Fitting a nanobody to a hydrogenase maturation protease

The chemical problem at this site was to cover greasy side chains while satisfying the polar groups around them. The target, a hydrogenase maturation protease from Cyanophyceae, offered a helix mixing hydrocarbon with opposite charges, beside strands bearing aromatic rings and exposed backbone. All structures and outcomes described here were computed, and none was measured.

Target sequence: MSQYLIIGYGNTLRGDDGVGVRVAETIATQQWPAVQVLAVHQLTPELAENIASAKGVIFVDAVPSDAATVEVQPLQPIEIEETLGHTGDPRAILSLVKVLYGCCPAAWWVLIPGRNFEFGEELSPVTEKCLQEAISIIKKFTIN

Starting nanobody, numbered sequentially along the chain: EVQLVESGGGLVQAGGSLRLSCVASGIGANVDAMAWYRQPPGNERDWVATIVDSTKSYADSVKGRFTVSRDNAKNTLYLQMNSLEPEDTATYYCWDLRNQIWGQGTLVTVSS

Backbone model:
Amino acid sequence: MSQYLIIGYGNTLRGDDGVGVRVAETIATQQWPAVQVLAVHQLTPELAENIASAKGVIFVDAVPSDAATVEVQPLQPIEIEETLGHTGDPRAILSLVKVLYGCCPAAWWVLIPGRNFEFGEELSPVTEKCLQEAISIIKKFTIN
Amino acid sequence: EVQLVESGGGLVQAGGSLRLSCVASGIGANVDAMAWYRQPPGNERDWVATIVDSTKSYADSVKGRFTVSRDNAKNTLYLQMNSLEPEDTATYYCWDLRNQIWGQGTLVTVSS
């Protein structure tokens, strides 16, 4: 089975908040080997099983920021009790994975700067550019 | 298999600087997607910085003071640490993001 799981998430009807989904969909069309891709509106507990079976998981999301470049951070499970509802913290899902399966794969947060989160489906120019940067970065993690 | 060896640690006075190195060796070794972590005495490992291609990310506690870089010709990852504080005292490890391999660590001690 695939070695890396890529989860792009966000609300595609809220401008730049859709960029994580766009990254995931773009990667899916490129048919990368050894990668499983999920595009979802929100992080939900059902993802725990997919995450548990991966050797590594990459979460792709928008963050409000004036930056012009992507940020890559490692994630660790932490004790988070709040809901995983609308925007869910990926660390909370990782904690669930650890509780349910006794271990947790290496996990990373690829954060794409967003400028406009108003109603709409279009990405701002800077976010569109960072979408391409994010894909290049994720490729370095997973294929090479 | 890939191996990572850190060096450059030592004792330094607060306000000082150090440059750490991490050399990658073995079949398929490269430093294209790497991170630095540190483990303060008695604590868990904390993320410090990430470099993937030209994209660099830093933990809030080190932004503006630390710089990650690499030399692909030497398969070497660097961490330039400036304006060191006693709270930076830790064993510093490099981590290969793709192969998920740790180095052995290099100790940095910052004295007041």

At the outset, the binder's Asp32 in CDR1 and Asp53 in CDR2 formed salt bridges with the target's helical Lys140. Also in CDR2, Val52 and Thr55 met that helix, while Thr50 and Ser57 met the target's strand residue Val72. CDR3 lay against the target's Tyr4, Trp108 and Phe141, and the framework's Tyr37 and Trp47 against its Pro74. Each trial changed the best design so far, called the parent.

In trial 1, K56T+R98P was a predicted gain for binding, and the variant became the parent. Binder position 56, in CDR2, made no stable contact as lysine or threonine. In CDR3, Pro98 lay against the target's Phe141 and Asn144, as arginine had. Proline may have stiffened the loop, but the contacts did not explain the gain, and this trial could not separate the changes.

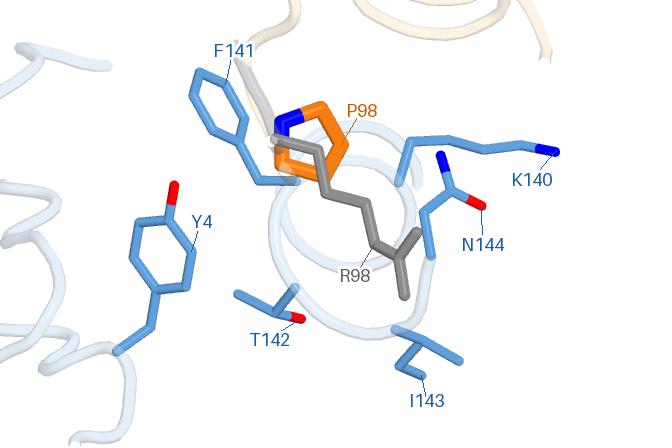
R98P near the target's Phe141 and Asn144, with the old side chain gray, the new one orange and target residues blue. Throughout, dashed lines are the polar contacts of just the one model drawn; only those that persist from model to model count as bonds in the text.

Trial 2 set N30R+L97D against the parent, and the variant was predicted to bind far more weakly. Binder residue 30, in CDR1, only grazed the target's Asn144 either way. Leu97 in CDR3 had nestled against the target's Trp108 and Phe141, its backbone hydrogen-bonded to Tyr4. Aspartate kept only Trp108, now with a hydrogen bond, and the binder shifted, losing Asp32's salt bridge. A charge probably suited this aromatic patch poorly.

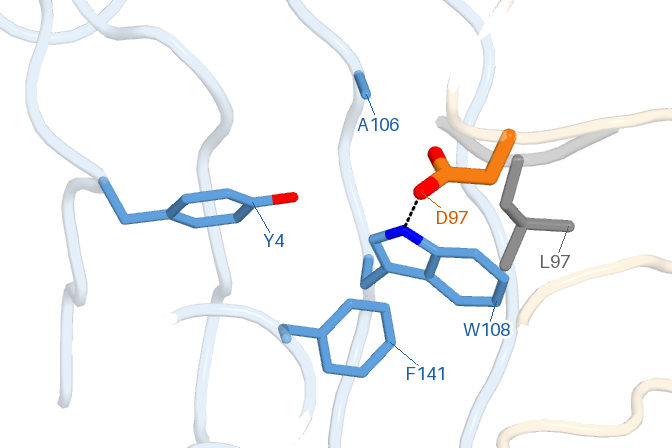
L97D near the target's Tyr4, Trp108 and Phe141, with the old binder laid onto the new pose.

T55W, in trial 3, was predicted to make the binder far less potent at binding. The binder's Thr55 had hydrogen-bonded to the target's Glu133 and leaned on Ile137, suiting both polar and greasy neighbours. Tryptophan yielded no reliable pose, perhaps because its rings could not fit there.

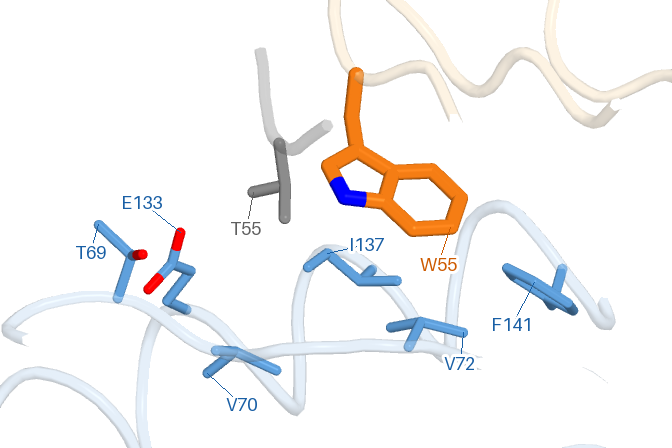
T55W near the target's Val70, Glu133 and Ile137.

With D53Q+P98L in trial 4, much predicted affinity was lost. The binder's Gln53 traded the salt bridge to the target's Lys140 for a hydrogen bond to Ser136. Leu98 met the target's Lys140 and Phe141, while the binder's Gln100 lost its hydrogen bonds to Tyr4 and the Lys55 backbone. Either change could have been responsible.

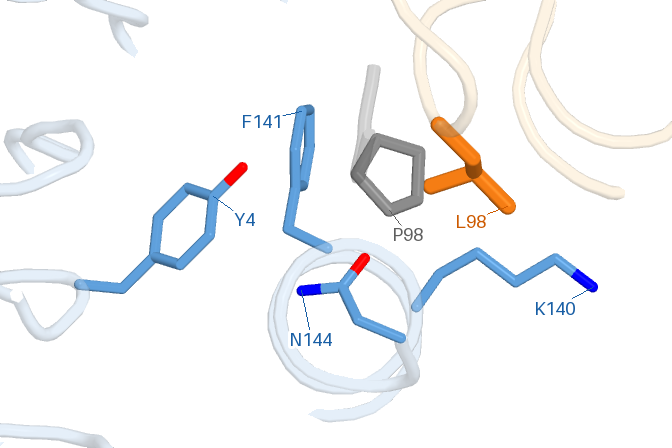
P98L near the target's Lys140, Phe141 and Asn144.

In trial 5, N30G+D32L was a predicted loss for binding. The binder's Gly30 gave up a marginal contact with the target's Asn144. Leu32 rested against the target's Lys140 but could not pair with its charge, a plausible cost, although glycine may also have loosened CDR1.

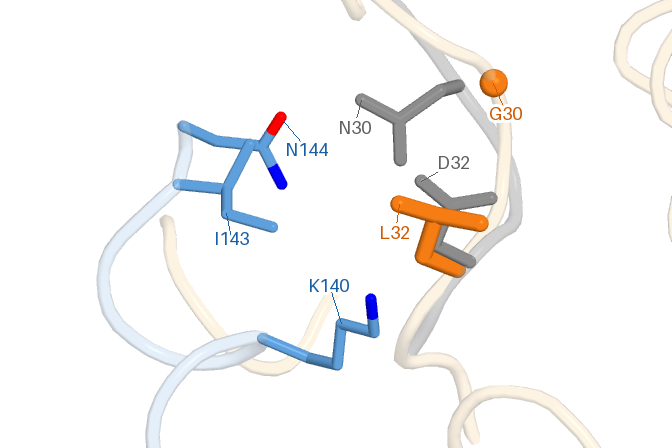
N30G+D32L near the target's Lys140, Ile143 and Asn144.

Trial 6 compared A33V+T55G with the parent, and the variant was expected to bind much more weakly. In CDR1, Val33 added the target's Phe141 to alanine's contact with Lys140, but the binder's Asp32 and Val52 lost their interactions with that lysine. Gly55 had no side chain for the target's Glu133 or Ile137. Both changes probably loosened the hold on the helix.

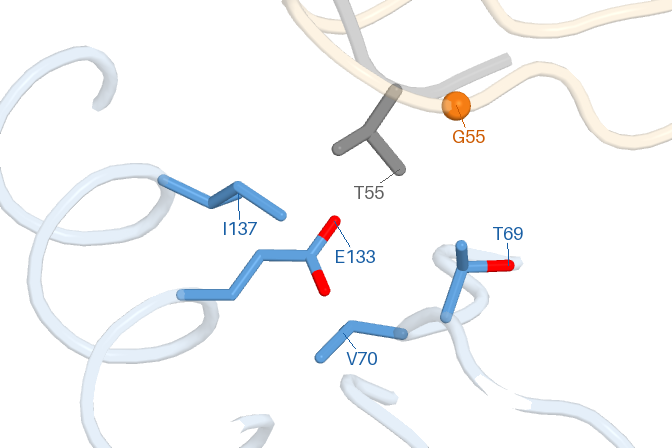
T55G near the target's Glu133 and Ile137.

S57L, in trial 7, left the binder far less potent in predicted binding. Its Ser57 had hydrogen-bonded to the backbone of the target's Val72. Leucine, bulkier and lacking a hydroxyl, gave no dependable pose, suggesting a poor match for the polar strand edge.

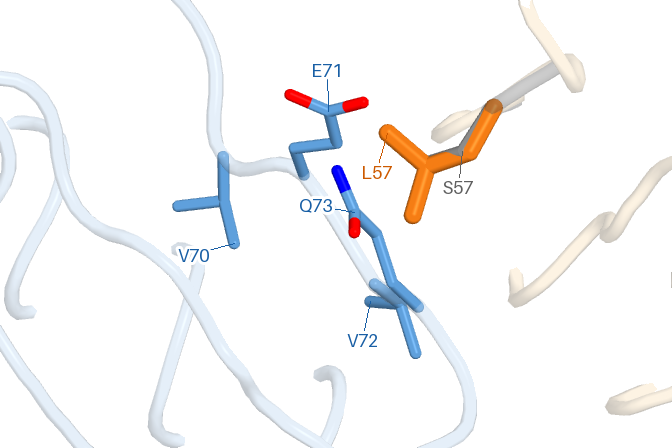
S57L near the target's Glu71, Val72 and Gln73, with the variant laid onto the earlier pose.

With A33L+L97Y in trial 8, predicted affinity was essentially neither gained nor lost, and the parent was kept. The binder's Tyr97 preserved the packing on the target's Trp108 and Phe141, as an aromatic ring might, but lost the backbone bond to Tyr4. Residue 33 exchanged the target's Lys140 for Asn144. Asp32's salt bridge disappeared, while a new one between the binder's Lys63 and the target's Glu71 may have compensated.

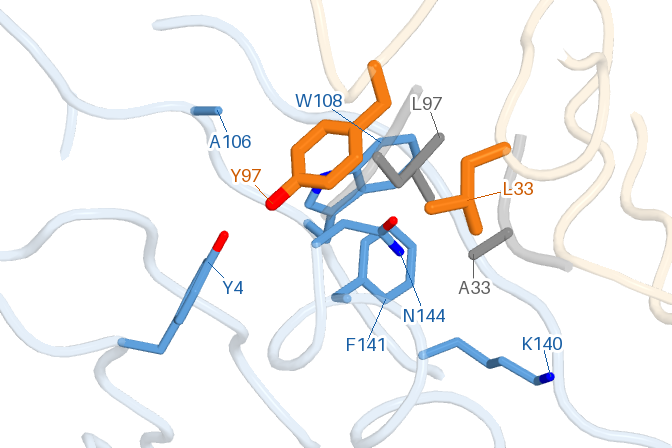
A33L+L97Y near the target's Trp108, Phe141 and Asn144.

In trial 9, S57N was a computed loss for binding. The binder's Asn57 kept the hydrogen bond to the target's Val72 backbone and added packing on Glu71 and Val72. However, the binder's Thr50 lost Val72, and its Gln100 lost the bond to the target's Lys55. Even a modestly larger polar group apparently disturbed the fit.

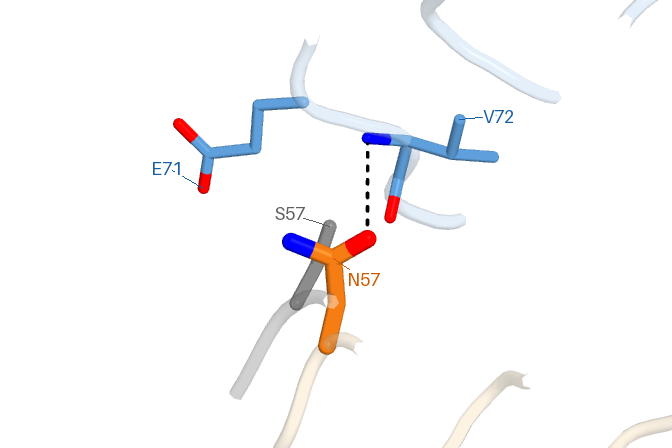
S57N near the target's Glu71 and Val72.

Trial 10 set D32F+T55H against the parent, and the variant was predicted to bind more weakly. The binder's Phe32 touched the target's Lys140 without a salt bridge. His55 stayed on the target's Ile137 but exchanged Glu133 for packing and a backbone hydrogen bond at Val70. In CDR3, Pro98 lost its contacts and Gln100 its bond to the target's Tyr4. The cost could not be assigned to one change.

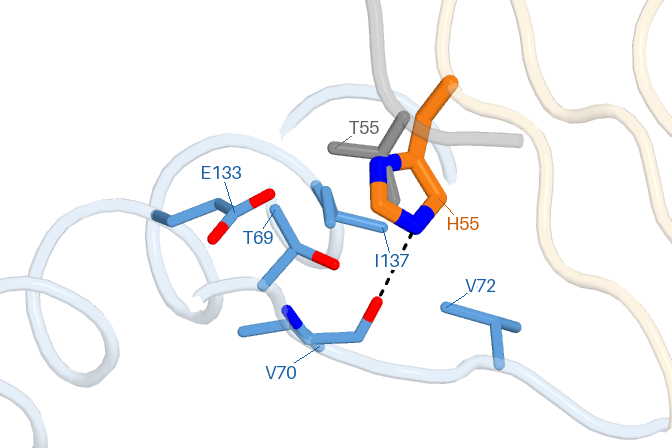
T55H near the target's Val70, Glu133 and Ile137.

V52I+S57Q, in trial 11, was predicted to make the binder much less potent at binding. Its Val52 had sat against the target's Ile137 and Lys140, and its Ser57 against the Val72 backbone. Both side chains grew and no credible pose emerged, so crowding at either was possible.

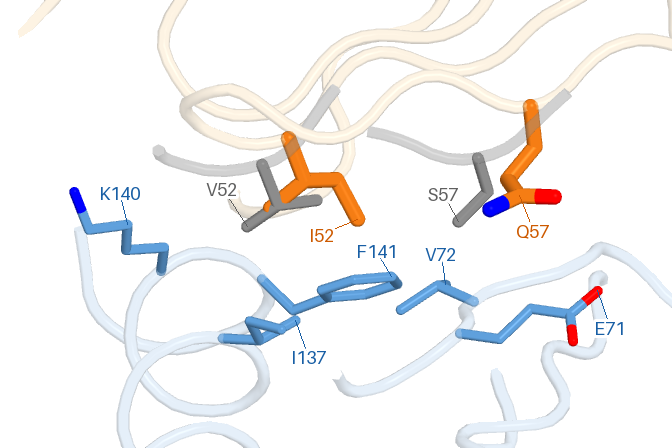
V52I+S57Q near the target's Val72, Ile137 and Lys140.

With D53G in trial 12, predicted affinity was gained, and this variant became the parent. The binder's Asp53 had packed against the target's Lys140 and paired with its charge, whereas glycine scarcely reached it. The contacts did not explain the gain. Glycine may have eased the CDR2 turn or relieved crowding, while the binder's Asp32 still supplied a countercharge.

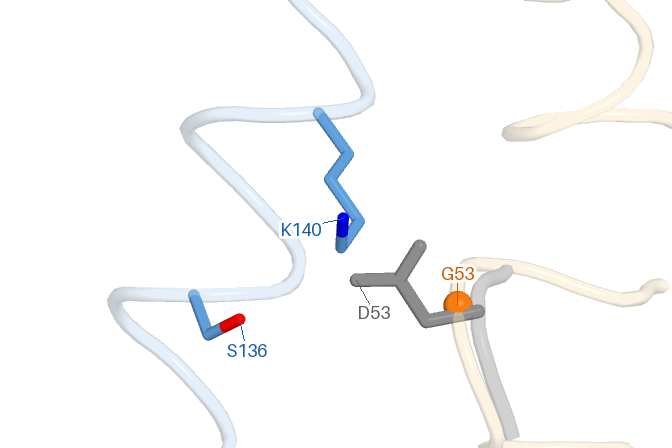
D53G near the target's Ser136 and Lys140.

In trial 13, V52D was a large predicted loss for binding. The binder's Val52 had covered the target's Ile137 and part of Lys140, and aspartate produced no trustworthy pose. Despite the nearby positive charge, burying a carboxylate against hydrocarbon was probably too costly.

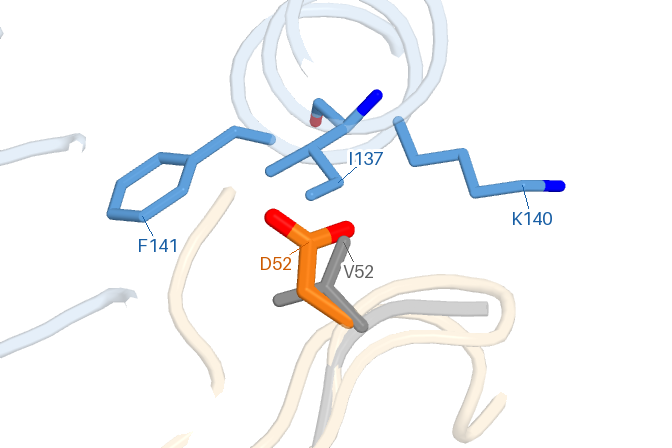
V52D near the target's Ile137, Lys140 and Phe141, with the variant laid onto the earlier pose.

Trial 14 compared D32Y with the parent, and the variant was expected to bind far more weakly. The binder's Asp32 had been the remaining acidic partner of the target's Lys140. Tyrosine replaced that charge with bulk, either of which could explain why no reliable pose was found.

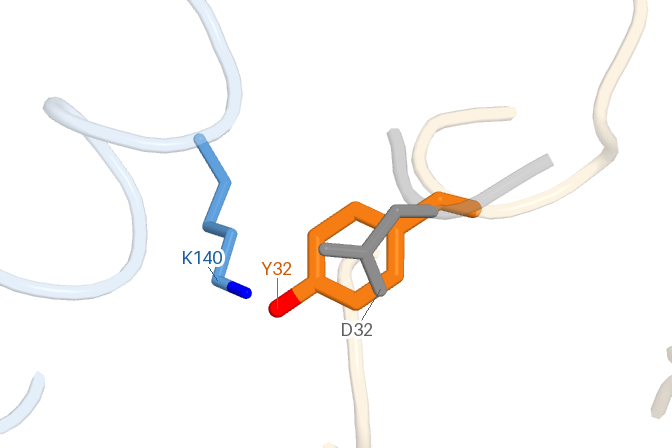
D32Y near the target's Lys140.

G53V, in trial 15, left the binder far less potent in predicted binding. Its Val53 packed against the target's Lys140, which glycine had only brushed, so added contact did not account for the result. A branched side chain may have strained the loop.

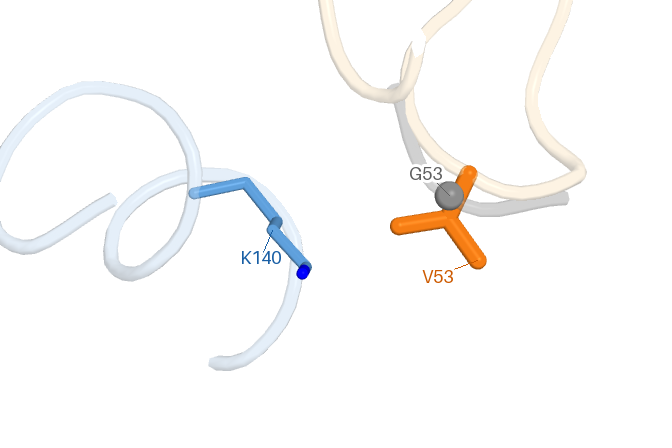
G53V near the target's Lys140.

With G53R in trial 16, predicted affinity fell sharply, and no convincing pose remained. The change put a long, positive binder side chain where glycine had skirted the target's Lys140. Charge repulsion may have added to the cost of giving up glycine's freedom.

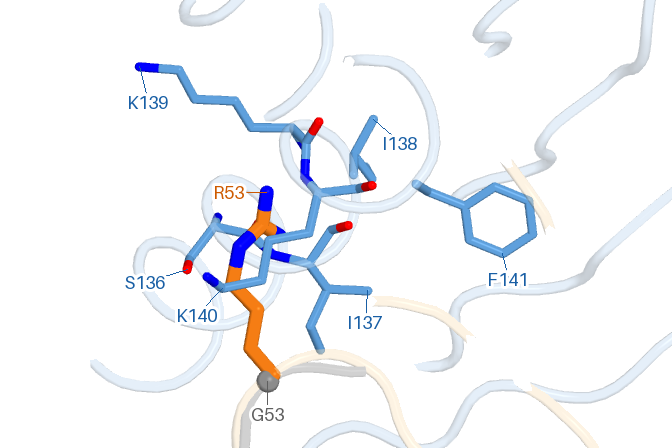
G53R near the target's Ser136, Lys139 and Lys140, with the variant laid onto the earlier pose.

In trial 17, Q100R was a large computed loss for binding. The amide of the binder's Gln100 had hydrogen-bonded to the target's Tyr4 and Lys55 backbone. Arginine gave no dependable pose, perhaps being too long for that arrangement and unwelcome beside a lysine.

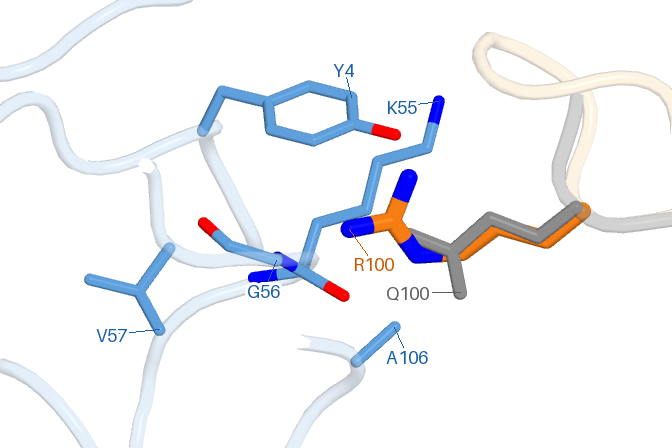
Q100R near the target's Tyr4 and Lys55, with the variant laid onto the earlier pose.

Trial 18 set P98R against the parent, and the variant was predicted to bind much more weakly. The restored binder arginine kept proline's contact with the target's Phe141, adding Lys140 and a backbone hydrogen bond to Tyr4. These additions did not explain the loss. Proline mattered in this background, possibly by shaping CDR3 or by keeping positive charge away from Lys140.

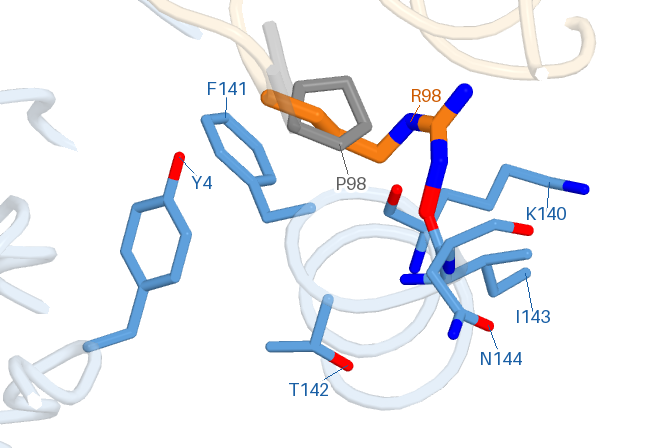
P98R near the target's Tyr4, Lys140 and Phe141.

The best design overall came from trial 12 and carried D53G+K56T+R98P. It was predicted to bind far better than the starting nanobody, with moderate confidence in the modelled interface. K56T was never tested alone.

Final sequence: EVQLVESGGGLVQAGGSLRLSCVASGIGANVDAMAWYRQPPGNERDWVATIVGSTTSYADSVKGRFTVSRDNAKNTLYLQMNSLEPEDTATYYCWDLPNQIWGQGTLVTVSS

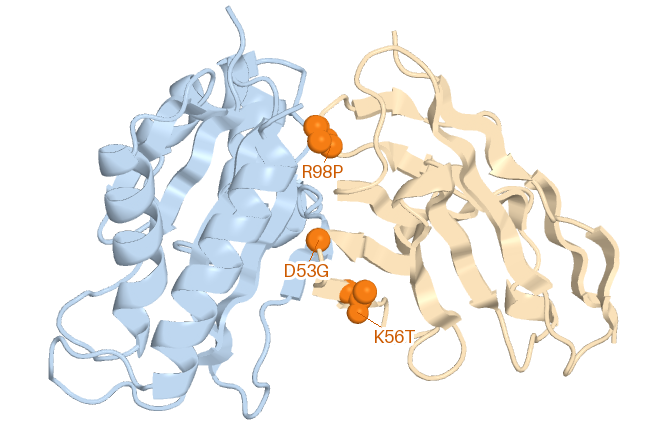
The final complex, with the target pale blue, the binder pale orange and side chains differing from the start as orange spheres.

Along the target's helix, the predictions favored a compact CDR2. That meant valine at binder position 52 against Ile137, threonine at 55 between Glu133 and Ile137, and glycine at 53. Aspartate at 32 was the preferred partner for the target's Lys140, although one variant lost that salt bridge without net cost. At the strand edge, the target's Val72 backbone was best served by a small serine at 57.

For the target's Trp108 and Phe141, the predictions favored hydrophobic cover from the binder's Trp95, which was never varied, and Leu97, where tyrosine was tolerated in a paired change. They also favored proline at 98 and glutamine at 100, the latter bonding to the target's Tyr4 and Lys55 backbone. They disfavored acids on the greasy patches, arginine at 53, 98 or 100, and extra bulk at 32, 53, 55 or 57, even where it added contacts.